# Designing a minibinder for a DUF2188 protein

The target is a DUF2188 domain-containing protein from Alphaproteobacteria.

Target sequence: MTRAPAIQYFVETQNGEWTVRRDGKRYGPYRDRSVALRQAVDAAHTSGRNDRPAQVLVQGEDGTFMAEWTYGDHSYPPPD

Starting binder: DEDAFEEVVDELIDLYLEFSNADPEGRIELFRRFIEIIKKQEERIENDEEGEELAERLREAFDEIRNIFRSALEEEDEDLEQ

Predicted complex (target, then binder):
């Protein structure tokens, strides 16, 4: 069973500020969602290029996370 | 030895994620550390004949990341004109 990605990058929002979290390390705050998302996607792509498949999950207004980018399933760089 | 490459990639990713949030002085220091890591790994990779295929993949990835850092530094040069 190798469908689960090895690395998950969480793009989180708190009080209008955006952060990226990977396995307990936090980075940010970033200026807005699109900056945080692009940082996470760049990192996830680098992880995947080095044999550690990765995905980016983004927190919505209701606090739930949705996968917005997954290595192997989406283009890089991501389209605007 | 291959585990060491994974640790280097993780460190480069950490530096990249910190770069956008750092102040201008911090960005220069992060970029300096990034360059030092790359040069050390390129020297190691060229001396390791068993890792030649891995070396080419890492060199391509390092070049891509280096270009991203270079573009970010050009934006900071505009700030330094003040």
């Amino acid at each position: 069973m190798t469908r689960a990605p090895a690395i998950q990058y969480f793009v989180e929002t708190q009080n209008g500020e955006w952060t990226v979290r990977r396995d307990g390390k936090r980075y940010g705050p970033y200026r807005d969602r699109s900056v945080a998302l692009r940082q996470a996607v760049d990192a996830a792509h680098t992880s995947g290029r080095n044999d550690r498949p990765a995905q980016v999950l983004v927190q919505g207004e209701d606090g739930t996370f949705m996968a917005e980018w997954t290595y192997g399933d989406h283009s890089y760089p991501p389209p605007d | 030895d291959e585990d060491a490459f994974e640790e280097v990639v993780d460190e480069l990713i950490d530096l990249y994620l910190e770069f956008s949030n750092a102040d201008p002085e911090g960005r220069i220091e992060l970029f300096r550390r990034f360059i030092e890591i790359i040069k050390k790994q390129e020297e190691r990779i060229e001396n390791d004949e068993e890792g030649e295929e891995l070396a080419e993949r890492l060199r391509e990835a390092f070049d891509e990341i280096r270009n991203i850092f270079r573009s970010a530094l050009e934006e900071e040069d505009e700030d330094l004109e003040q």

All structures here, and all verdicts on whether a mutation helps binding, come from computation rather than measurement.

## The binder's first and third helices

Problem: What does S20->H + R57->Y + E64->M + I65->N do to the starting binder?

Solution: Predicted affinity holds steady, so the start remains the incumbent. H20 trades a hydrogen bond to target Q39 for packing against target Y30, V35 and Q39. Y57 swaps a salt bridge to target D51 for contact with target N50. Gains and losses may cancel.

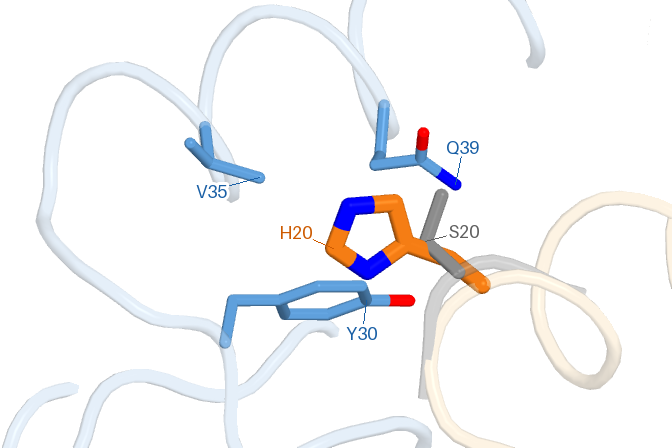
S20->H beside target Y30, V35 and Q39, with the old side chain gray, the new one orange and target residues blue. Throughout, dashed lines are the polar contacts of just the one model drawn; the text goes by what most predictions agree on, which may be fewer bonds.

Problem: How does I13->M + D14->N + R57->V fare?

Solution: Computed binding goes down, and no reliable pose emerges. I13 originally rests on target A43 and T46, while D14 pairs with target R22 and K25. Removing the charges at binder positions 14 and 57 plausibly contributes.

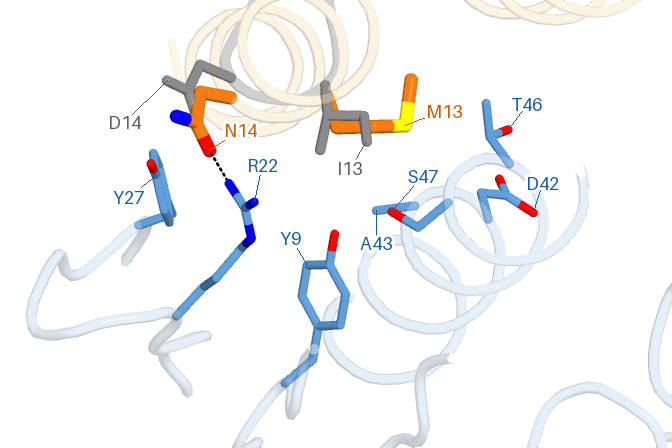
I13->M + D14->N near target R22, Y27, A43 and T46.

Problem: What about D10->V + Y16->W + L17->I?

Solution: Predicted affinity falls sharply, leaving the binder's placement uncertain. Valine cannot reproduce D10's salt bridges to target R22 and R52. The other mutations reshape side chains lying against target Q39, so blame cannot be assigned.

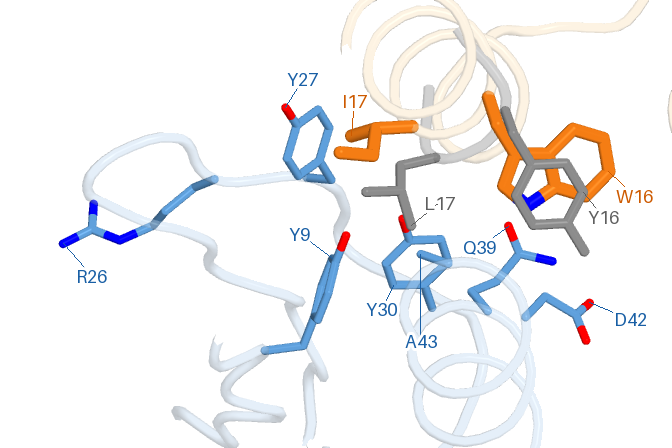
Y16->W + L17->I, overlaid on the earlier pose, near target Y27, Q39, D42 and A43.

Problem: Does N21->H + L58->H matter?

Solution: Computed binding barely moves, and the incumbent stays. Histidine keeps N21's hydrogen bond to the backbone of target G28, while binder position 58 makes no lasting contact either way.

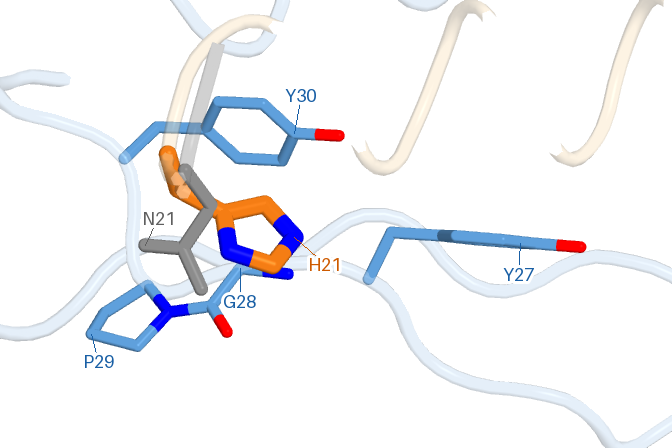
N21->H beside target G28, P29 and Y30.

Problem: What follows from R57->K + A61->L + I68->N, all on helix 3?

Solution: The modelled interface improves, making this mutant the incumbent. N68 lies against target D42 and hydrogen-bonds to target Y76, both of which isoleucine only grazed, suggesting a polar group suits this spot. L61 just reaches target T46 and N50, while K57 loosens the link to target D51.

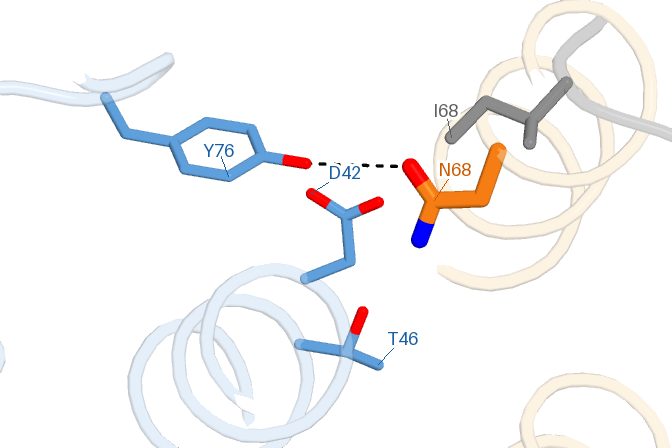
I68->N among target D42, T46 and Y76.

Problem: How does the incumbent respond to V9->I + D79->N?

Solution: Predicted affinity increases, and both mutations carry forward. The larger I9 still packs against target N50. N79 gives up a salt bridge to target R31, but binder E76 takes over and binder E75 pairs with target R38, which may compensate.

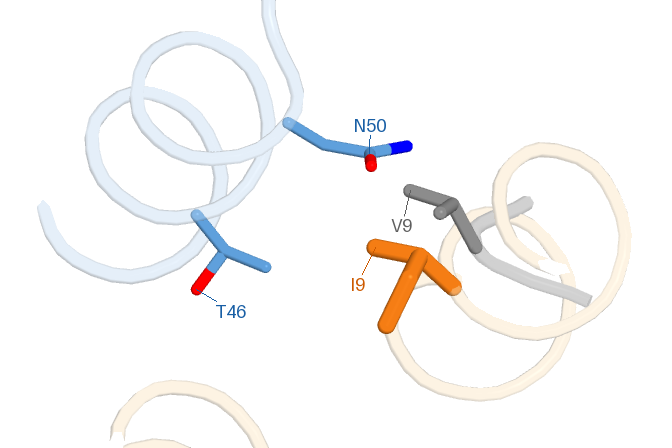
V9->I near target T46 and N50.

## Contacts along the target's helix and strands

Problem: What happens with I13->H + D14->Y?

Solution: Computed binding drops steeply, with no trustworthy pose. Histidine brings polarity to the packing site on target A43 and T46. Tyrosine removes the carboxylate that bonds to target K25 and Y27. Either could be responsible.

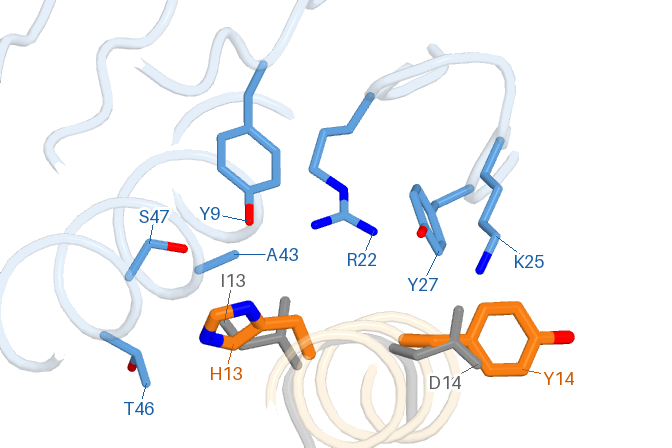
I13->H + D14->Y near target K25, Y27, A43 and T46.

Problem: And I9->K + Y16->E?

Solution: Predicted affinity decreases greatly, and the model cannot place the binder with confidence. Y16 lies against target Q39 and D42 and hydrogen-bonds to both. Glutamate would remove the ring and set one acid beside another, a likely penalty, though K9 may contribute.

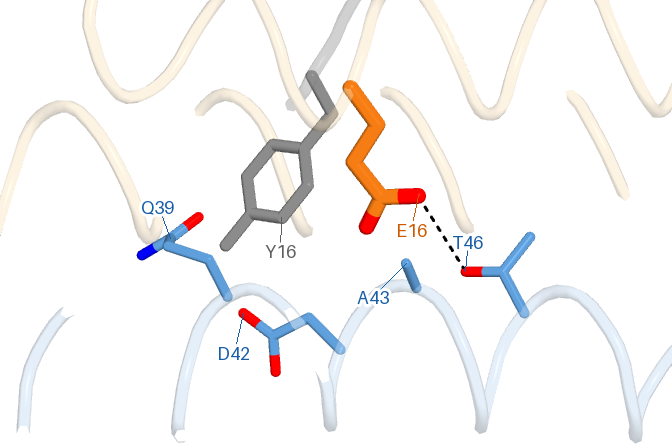
Y16->E facing target Q39 and D42.

Problem: Where does L17->M + L61->E + I65->P lead?

Solution: The modelled interface deteriorates badly. M17 keeps leucine's contacts, including target Y27 and A43. E61 gains a salt bridge to target R49 but leaves target T46 and N50. P65 also loses target T46, and proline probably disrupts helix 3.

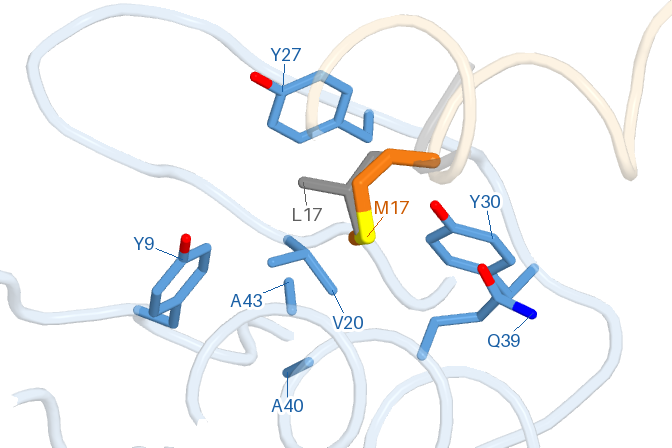
L17->M among target V20, Y27, Q39 and A43.

Problem: What is the effect of L58->Y + S71->R?

Solution: Computed binding goes up, giving a new incumbent. Y58 only brushes target N50, and R71 approaches the like-charged target R38, so these contacts hardly explain the gain. Binder E64 does recover a hydrogen bond to target T46.

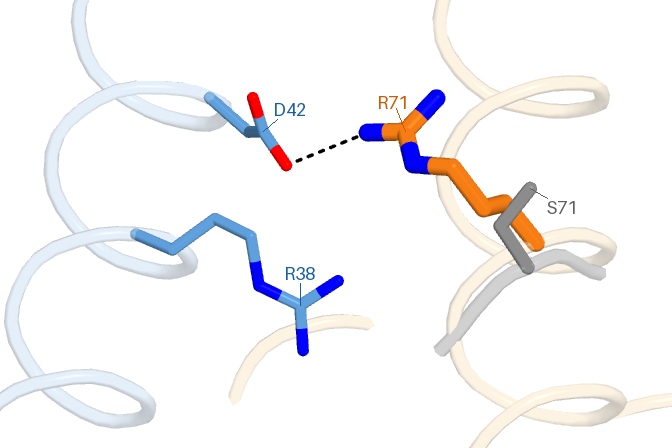
S71->R near target R38 and D42.

Problem: How does I9->R + Y16->F + E64->L + E76->D compare?

Solution: Predicted affinity falls. F16 keeps its packing but lacks the hydroxyl that bonded to target D42. L64 forfeits hydrogen bonds to target H45 and T46 and a salt bridge to target R49. These polar losses are plausible causes, since R9 retains target N50 and D76 retains target R31.

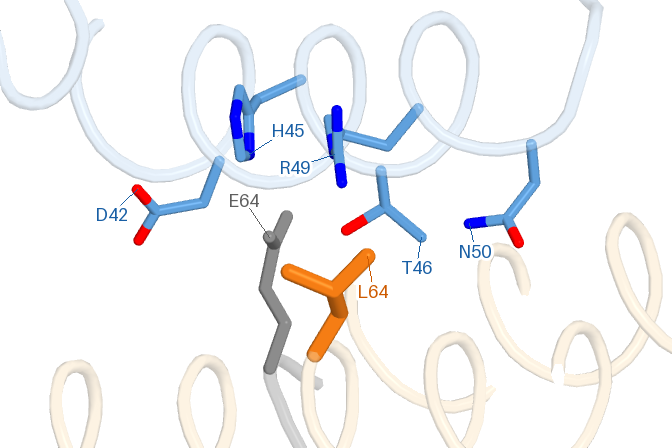
E64->L beside target H45, T46 and R49.

## The central patch and its charged rim

Problem: What comes of I13->L + E18->S + E60->A + E78->A?

Solution: Predicted affinity rises, and this mutant becomes the incumbent. L13 preserves the hydrophobic contact with target A43 and T46. S18 and A60 surrender salt bridges to target K25 and R49, while A78 stays clear of the target. Those bridges appear dispensable, but the contacts leave the gain unexplained.

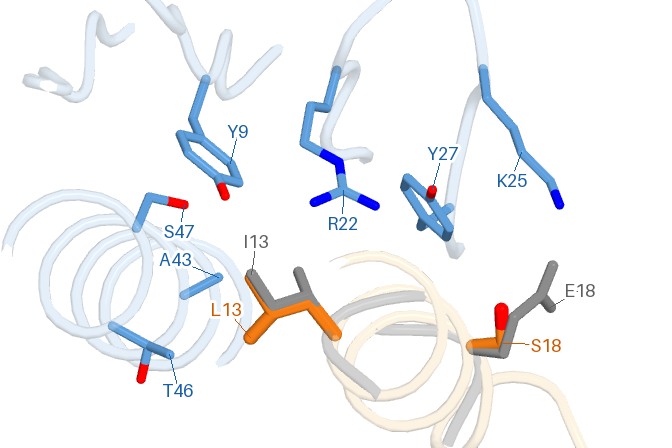
I13->L + E18->S near target K25, Y27, A43 and T46.

Problem: Does E2->R + I9->R + L13->I shift the balance?

Solution: Computed binding is essentially unchanged, so the incumbent stands. R2 pairs with target D51. R9 hydrogen-bonds to the backbone of target N50 but crowds the positive target R52, which loses binder D10. I13 still packs against target T46, so either leucine or isoleucine seems workable there.

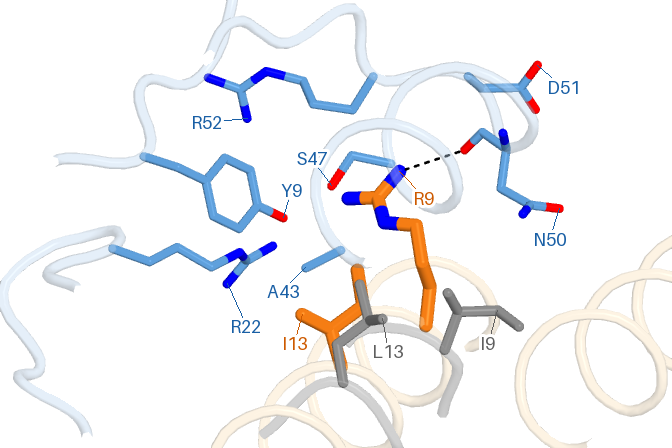
I9->R + L13->I near target R22, S47, N50 and R52.

Problem: What does F19->T + E64->S do?

Solution: The modelled interface deteriorates. T19 scarcely reaches target Q39, where phenylalanine packed. Serine seems too short to maintain E64's bonds to target H45, T46 and R49, although its share of the loss is unknown.

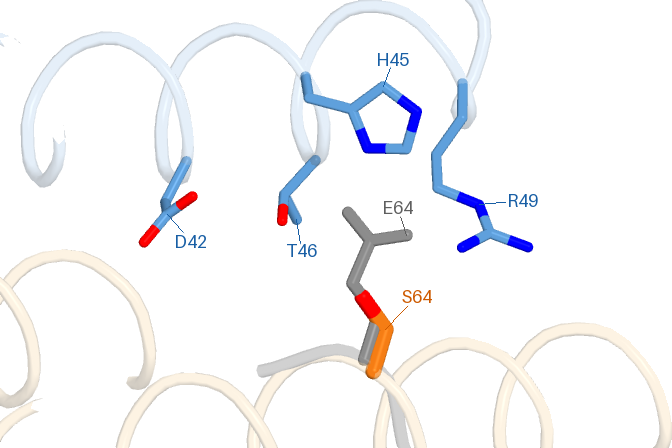
E64->S facing target H45, T46 and R49.

Problem: How about Y16->L + S20->D?

Solution: Computed binding goes down sharply. L16 loses target D42 and only grazes target Q39. D20 gains a salt bridge to target R31 but drops serine's hydrogen bond to target Q39. Weakening the hold on that glutamine from both positions is a likely cost.

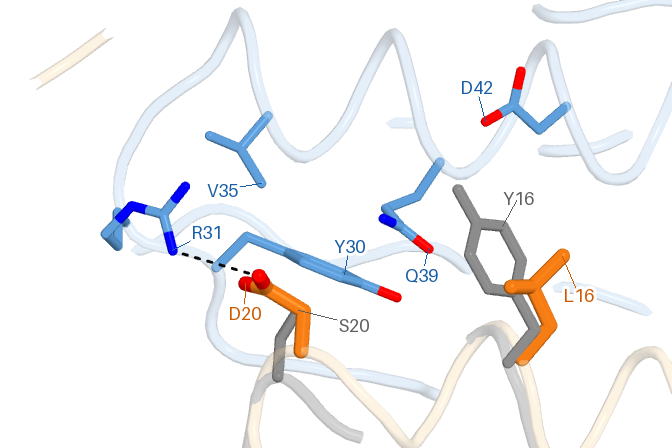
Y16->L + S20->D near target Y30, R31, Q39 and D42.

## Around the end of the target's helix

Problem: What changes with E6->D + N79->R?

Solution: Predicted affinity stays level, and the incumbent is retained. The shorter D6 exchanges a salt bridge to target R52 for a hydrogen bond to target N50. R79 still packs against target R31 despite their matching charge. These peripheral positions appear forgiving.

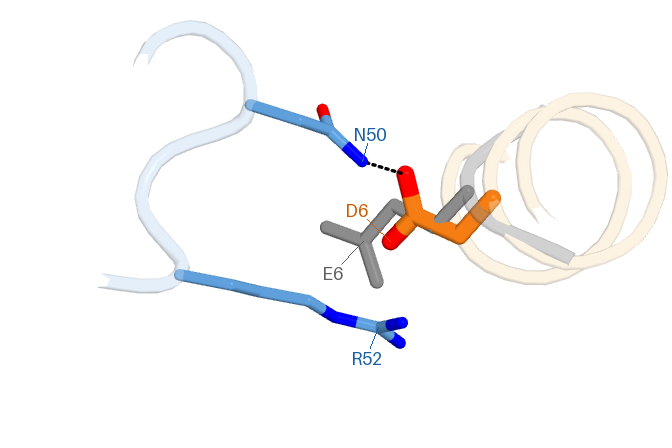
E6->D near target N50 and R52.

Problem: What results from L61->R + E76->A?

Solution: Predicted affinity decreases. R61 hydrogen-bonds to the backbone of target T46 but abandons leucine's packing on target R49 and N50. A76 cannot pair with target R31, and binder E64 loses its bridge to target R49. One new hydrogen bond apparently cannot repay these losses.

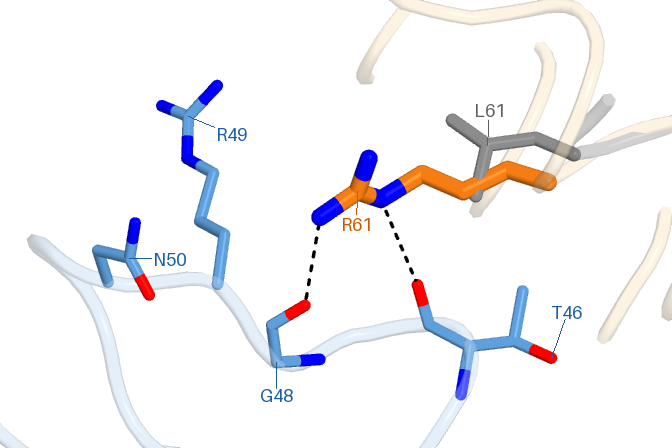
L61->R beside target T46, R49 and N50.

Problem: How does N21->D + Y58->H + L61->W perform?

Solution: The modelled interface deteriorates markedly. D21 loses the hydrogen bond to the backbone of target G28, perhaps because aspartate lacks the donor that asparagine and histidine offer. H58 and the bulky W61 both lose touch with target N50.

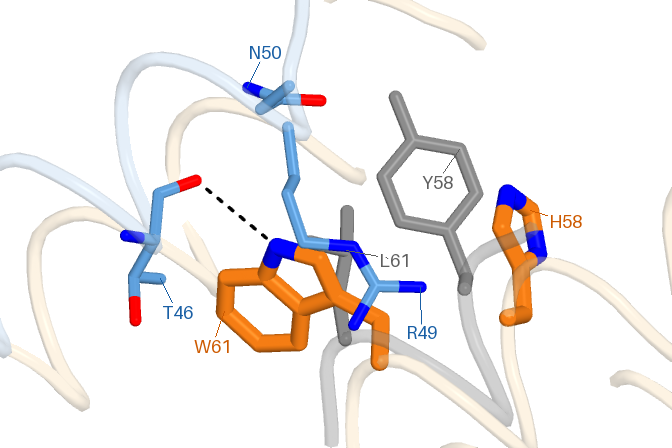
Y58->H + L61->W near target T46, R49 and N50.

## What the target wants

The best design is the incumbent formed by I13->L + E18->S + E60->A + E78->A, with predicted binding far better than the start's.

Final binder: DEDAFEEVIDELLDLYLSFSNADPEGRIELFRRFIEIIKKQEERIENDEEGEELAEKYRALFDEIRNNFRRALEEEDANLEQ

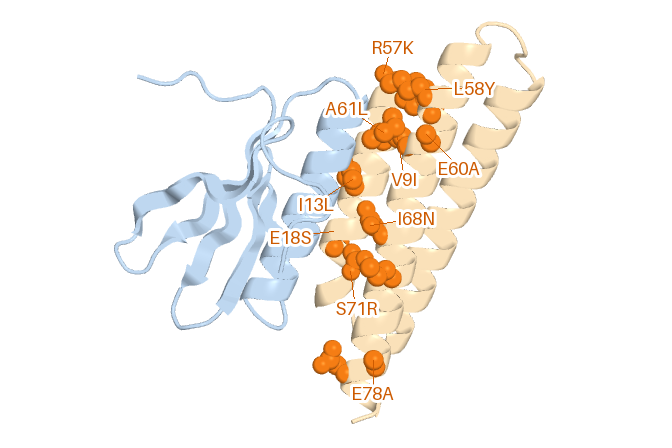
The final complex, with the target pale blue, the binder pale orange and side chains that differ from the start shown as orange spheres.

Every mutant combines mutations, so single-position preferences are inferences. On helix 1, the predictions favor aliphatic side chains at 13 and 17 against target A43, T46 and Y27, with acids at 10 and 14 facing target R22, R52 and K25. They favor tyrosine at 16 for target Q39 and D42, phenylalanine at 19, and a hydrogen-bond donor at 21 for the backbone of target G28.

On helix 3, they favor leucine at 61 against target R49 and N50, glutamate at 64 for target H45, T46 and R49, asparagine at 68 for target Y76, and an acid at 76 for target R31.

The predictions argue against replacing Y16, neutralizing D14, putting charge or great bulk at 61, and inserting proline into helix 3. Extra salt bridges at the rim seem a poor trade for close packing and hydrogen bonds along the target's helix.